# Side-chain swaps in a minibinder against a DUF695 domain-containing protein

The binder covers a surface of the target where a helix, a loop and a strand lie together. Phenylalanines and leucines give this patch a nonpolar center, with charged and amide side chains around it, and the strand offers backbone groups for hydrogen bonding. The target is a DUF695 domain-containing protein from Bacteroidales, and the binder is a 66-residue minibinder.

Target sequence, possibly one domain of the protein: MVLTDKWFTTIASDDSGAVVIMNGRLDLEAFRLSGKLKHRIEIRLPYEADERGMPTREAERIIAQVDDLLRPKMERDKLAILTGNHLGGGVKYWVYYARTDRVFFERLNEALEPLPLLPLEFDNELDPAWDEYLDMLSMNPDEGEDEEDEEGDLTEE

Starting binder: MLELDEPKNLNEAIDKLEELVPNPDILGIRIYRDEDGDAWYHFRYYDLDDDDDEDKEYELIVKKKN

All structures and binding outcomes here are computer predictions, not measurements, with outcomes judged by how a model scores the interface.

In the starting complex, the binder's first strand pairs with the backbone of target L120, F122 and N124, while its first helix lies against target R102, F105 and N109. Each candidate is made from the working design, the best so far, and compared with it.

## L to Y at position 10 and I to L at position 29

The first candidate combines L to Y at position 10 with I to L at position 29, and it is inferior by the score. Binder L10, in the first helix, and I29, in the first strand, both rest against target F122, and I29 also meets target F105. The candidate has no reliably modelled complex. A larger polar ring and a differently branched side chain might each disturb this nonpolar cluster, but the pair does not separate their effects.

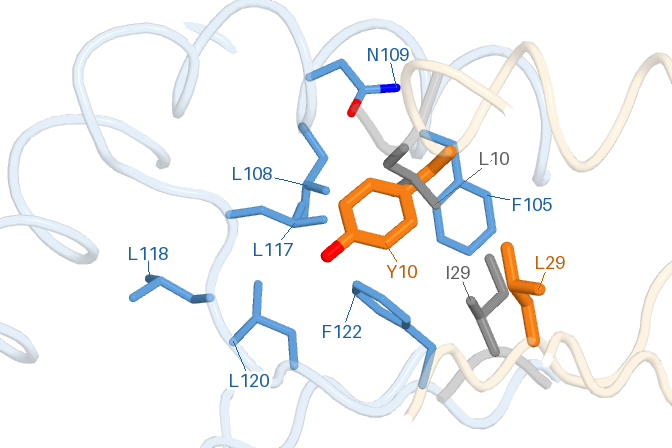
L to Y at position 10 and I to L at position 29 near target F105, N109 and F122, with old side chains gray, new ones orange and target residues blue. These views use one predicted model apiece and draw its polar contacts as dashes; the text goes by what most predictions agree on, which may be fewer bonds.

## L to T at position 10

With L to T at position 10, predicted binding is much weaker. Besides touching target F122, binder L10 hydrogen-bonds through its backbone to target N109. Threonine keeps that backbone group, yet the model cannot place the binder with confidence. Its short, polar, beta-branched side chain probably fills the space poorly and may suit the helix less well.

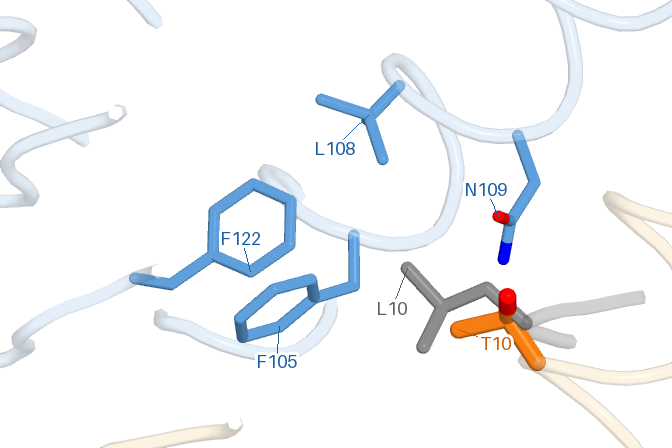
L to T at position 10, with target F105, L108, N109 and F122.

## I to M at position 29

The calculation strongly disfavors I to M at position 29. Binder I29 pairs with the backbone of target F122 while its side chain lies against the rings of F105 and F122. Methionine is also nonpolar, but yields no dependable binding geometry, which suggests that a long, flexible chain cannot stand in for compact isoleucine.

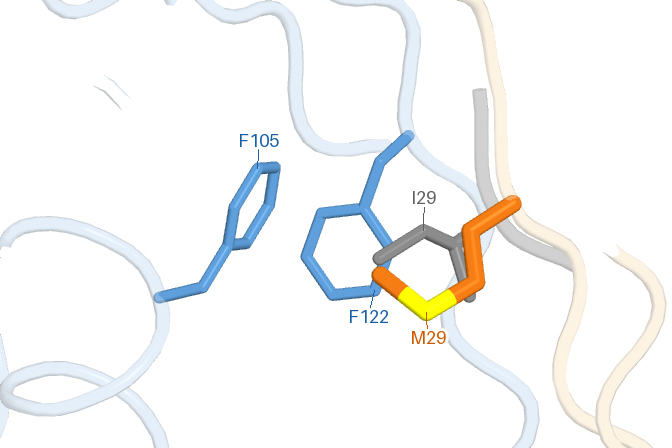
I to M at position 29, beside target F105 and F122.

## I to L at position 29

On its own, I to L at position 29 sharply decreases predicted affinity. Leucine has the same atoms as isoleucine but branches one carbon farther from the backbone, and with it the binder's placement becomes uncertain. The beta branch of isoleucine may both favor the strand conformation and fit better against target F105 and F122.

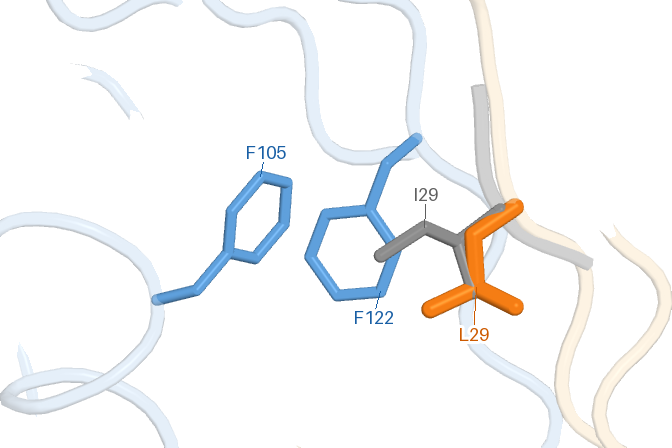
I to L at position 29, beside target F105 and F122.

## N to M at position 9

Swapping N to M at position 9 is predicted to impair binding severely. Binder N9 sits in the loop just before the first helix and touches target N109; the methionine's contacts cannot be assigned reliably. Short polar side chains at such positions often cap a helix by accepting hydrogen bonds from its first turn, so a lost cap is one plausible cause.

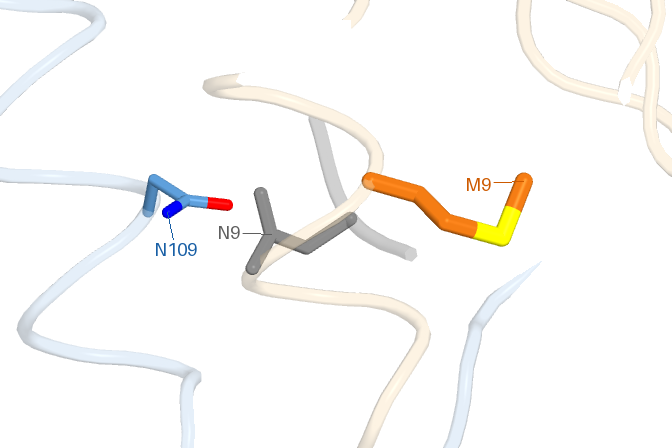
N to M at position 9, next to target N109.

## E to Y at position 18 and I to V at position 26

Together, E to Y at position 18 and I to V at position 26 are far inferior by the score. Binder E18, in the first helix, forms a salt bridge with target R102, and I26, in the first strand, makes a backbone hydrogen bond to target N124. No trustworthy complex emerges after the swaps. Tyrosine lacks the charge that complements the arginine, and valine trims nonpolar bulk from the strand, so either could contribute.

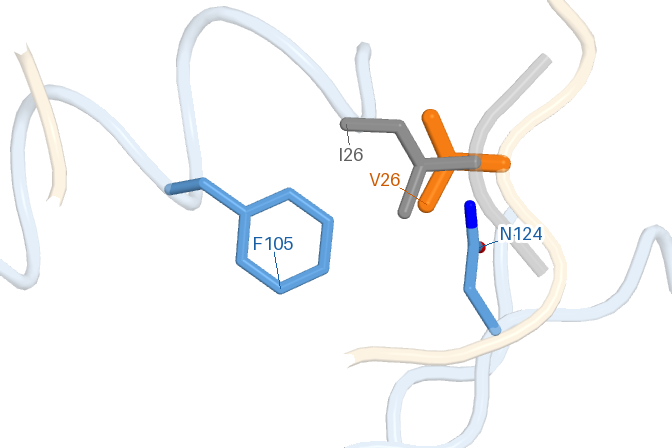
I to V at position 26, with target F105 and N124.

## Y to R at position 41

Predicted affinity decreases greatly with Y to R at position 41. Binder Y41 reaches from the second strand to lie against target L117, whereas the arginine candidate has no well-defined position on the target. A flexible, charged side chain is probably a poorer partner for leucine than a flat aromatic ring.

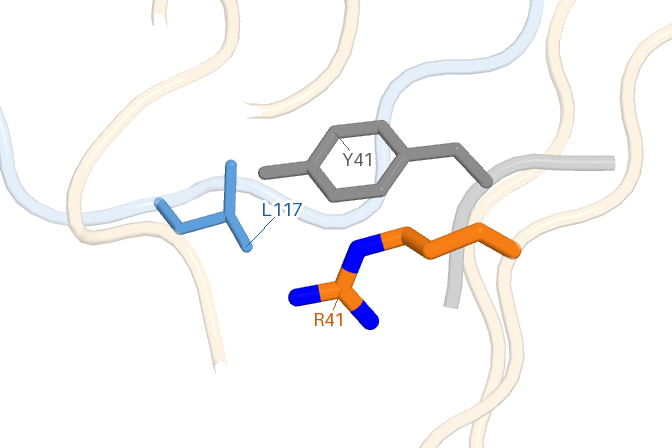
Y to R at position 41, beside target L117.

## Y to N at position 41

The candidate with Y to N at position 41 is heavily disfavored by the calculation. Asparagine is neutral but small and polar, and again the complex is too uncertain to interpret. Taken with the arginine result, this points to loss of the ring, which may matter for covering target L117 or for supporting the binder's own fold.

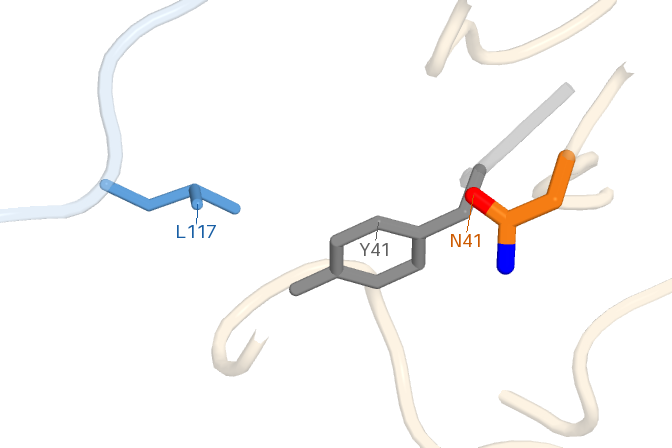
Y to N at position 41, beside target L117.

## L to N at position 10 and I to A at position 29

Combining L to N at position 10 with I to A at position 29 makes predicted binding far weaker. Both swaps remove nonpolar surface that meets target F122 in the working design, and the model finds no convincing arrangement of the two proteins. An underfilled cluster is a reasonable explanation, though the share of each swap is unknown. The starting binder remains the working design.

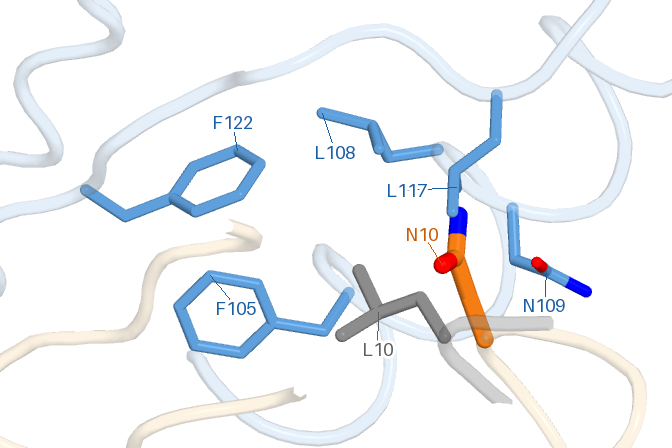
L to N at position 10, overlaid on the earlier design's pose near target F105, N109 and F122.

## P to V at position 24

The swap of P to V at position 24 is predicted to improve binding, and this candidate becomes the working design. Neither residue, early in the binder's first strand, keeps a steady contact with the target. Elsewhere, binder L10 loses its hydrogen bond to target N109 and its contact with F122, and binder R33 no longer rests on target L117, so the contacts do not explain the gain. Valine favors strands and has the backbone NH that proline lacks, which may stabilize the pairing strand.

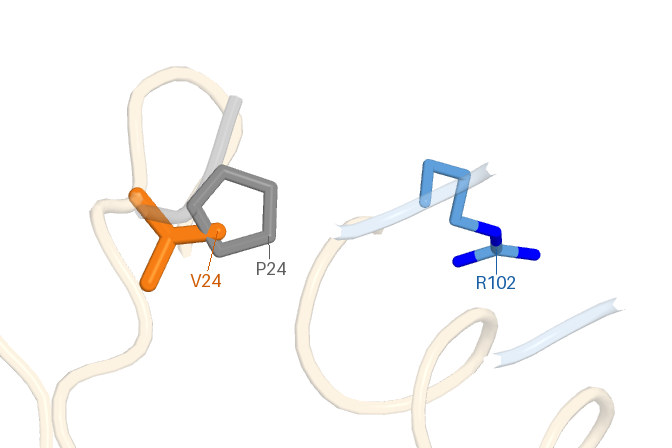
P to V at position 24, with target R102.

## I to L at position 29, with V24 present

Repeated in the new working design, I to L at position 29 is far inferior by the score. The isoleucine still meets target F105 and F122, and leucine again leaves the binding mode unresolved. The apparent preference for isoleucine's shape thus holds with either proline or valine at binder position 24.

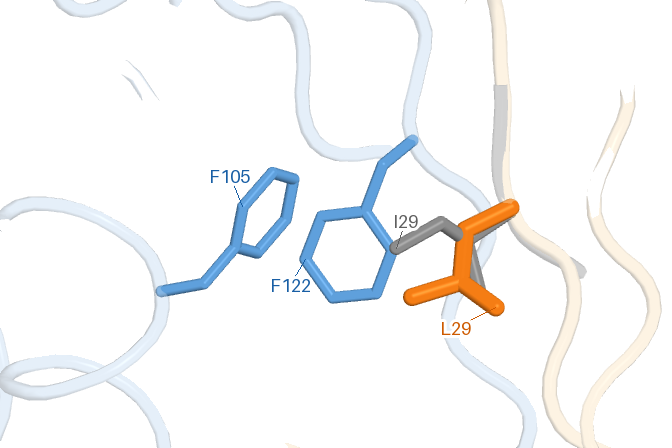
I to L at position 29, near target F105 and F122.

## I to E at position 29

A large decrease in predicted affinity follows I to E at position 29. The model gives no reliable structure for this complex, but in the existing geometry a carboxylate would sit against target F105 and F122. Stripping water from a charge is costly, and these rings would probably offer little in return.

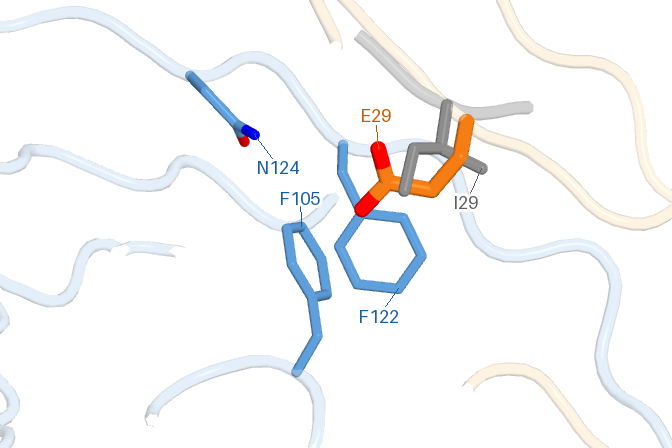
I to E at position 29, overlaid on the earlier design's pose with target F105, F122 and N124.

## R to K at position 30

The calculation favors R to K at position 30, and the swap is carried forward. Both side chains extend from the binder's first strand to lie against target E121, keeping a positive charge near that acid. Lysine's slimmer tip may be easier to accommodate, but the unchanged contact gives no clear reason for the gain.

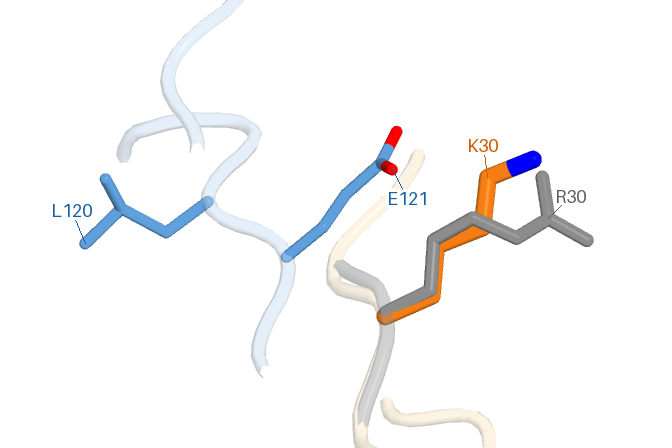
R to K at position 30, beside target L120 and E121.

## N to D at position 9 and R to Y at position 33

With N to D at position 9 and R to Y at position 33, predicted binding is stronger, and both swaps enter the working design. Binder D9 keeps the contact with target N109 and adds a hydrogen bond to it; aspartate is also a good helix cap. In the first strand, where binder R33 has no persistent contact, Y33 lies against target L117 and hydrogen-bonds to its backbone. Tyrosine suits such a site by offering both a ring and a hydroxyl. Either swap, or both, could account for the gain.

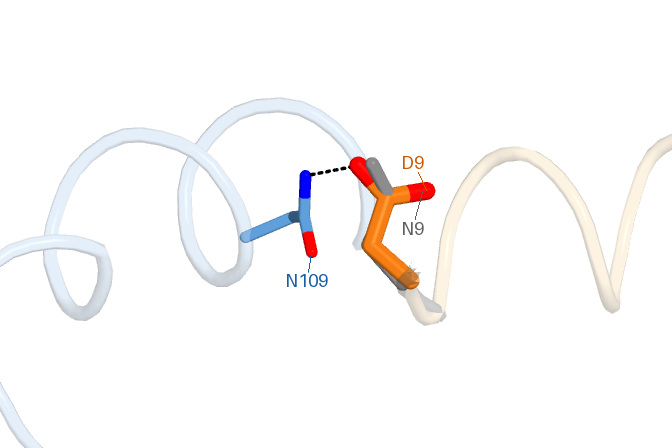
N to D at position 9, next to target N109.

## G to P at position 28

Changing G to P at position 28 is predicted to impair binding greatly. Binder G28 only grazes target F122 and D123, but it lies between L27 and I29, which both pair with the target's backbone. With proline the binder cannot be docked convincingly, probably because the ring restricts the backbone and removes an NH in the middle of this strand.

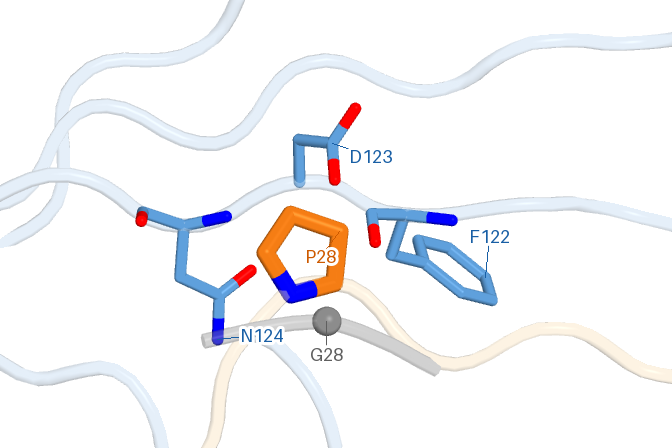
G to P at position 28, overlaid on the earlier design's pose along target F122, D123 and N124.

## I to L at position 14 and L to K at position 20

The candidate carrying I to L at position 14 and L to K at position 20 is about level by the score, and neither swap is kept. Both lie in the binder's first helix. L14 meets target R102 and F105 as isoleucine does, while position 20 has no lasting target contact before or after. Binder L10 gains a contact with target N109, and binder I26 loses its hydrogen bond to target N124, changes that may offset each other.

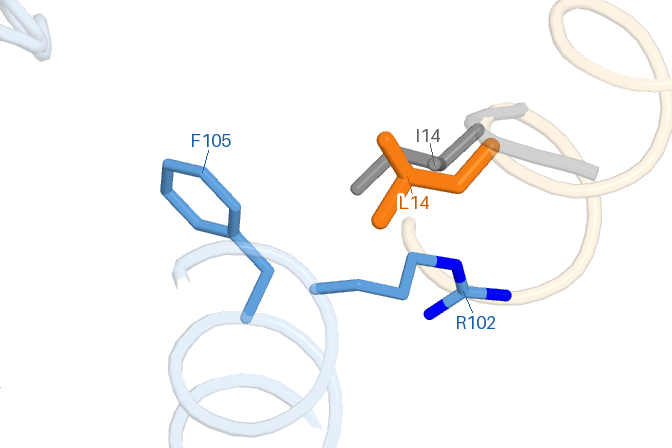
I to L at position 14, beside target R102 and F105.

## L to K at position 20 and A to G at position 39

Pairing L to K at position 20 with A to G at position 39 leaves predicted binding much weaker. Binder K20 makes no steady target contact, and position 39, in the second strand, only brushes target L117 as either residue. Binder L10 gains a contact with target N109, so the contacts do not account for the loss. Because K20 also appears in the preceding, level candidate, a strand loosened by glycine is the likelier cause, although neither swap is tested alone.

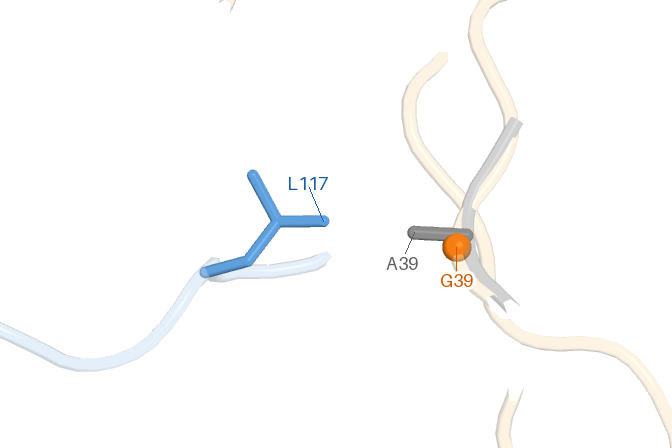
A to G at position 39, near target L117.

## The final design

The best design carries four swaps: N to D at position 9, P to V at position 24, R to K at position 30 and R to Y at position 33. It is far superior to the starting binder by the score, and its interface is modelled with confidence.

Final binder: MLELDEPKDLNEAIDKLEELVPNVDILGIKIYYDEDGDAWYHFRYYDLDDDDDEDKEYELIVKKKN

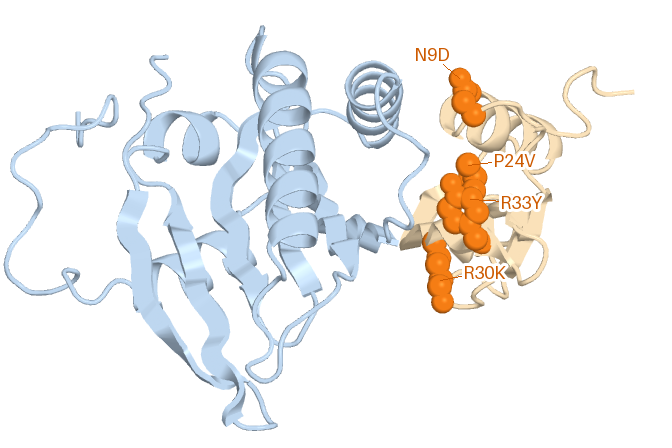
The whole final complex, with the target pale blue, the binder pale orange and side chains that differ from the start as orange spheres.

## What the target wants from a binder

The predictions favor a strand in which binder L27, I29 and I31 pair with the backbone of target N124, F122 and L120. At its center they favor isoleucine at position 29, against target F105 and F122, over leucine, methionine or glutamate. They also prefer valine to proline at position 24, and lysine to arginine at position 30, beside target E121.

Along the target's helix, the favored design places a short polar residue, D9, at target N109, and nonpolar L10 and I14 on target F105. Binder D15 and E18 form salt bridges with target R102, as binder R44 does with target D123, though none of these is tested in isolation. Near target L117, the calculation favors keeping tyrosine at position 41, and the best design adds another at position 33, whose benefit is seen only together with D9.

The predictions argue against changing the shape or charge of position 29, small polar residues at position 10, methionine at position 9, loss of the ring at position 41 and proline in the pairing strand. Glycine at position 39 is probably also best avoided.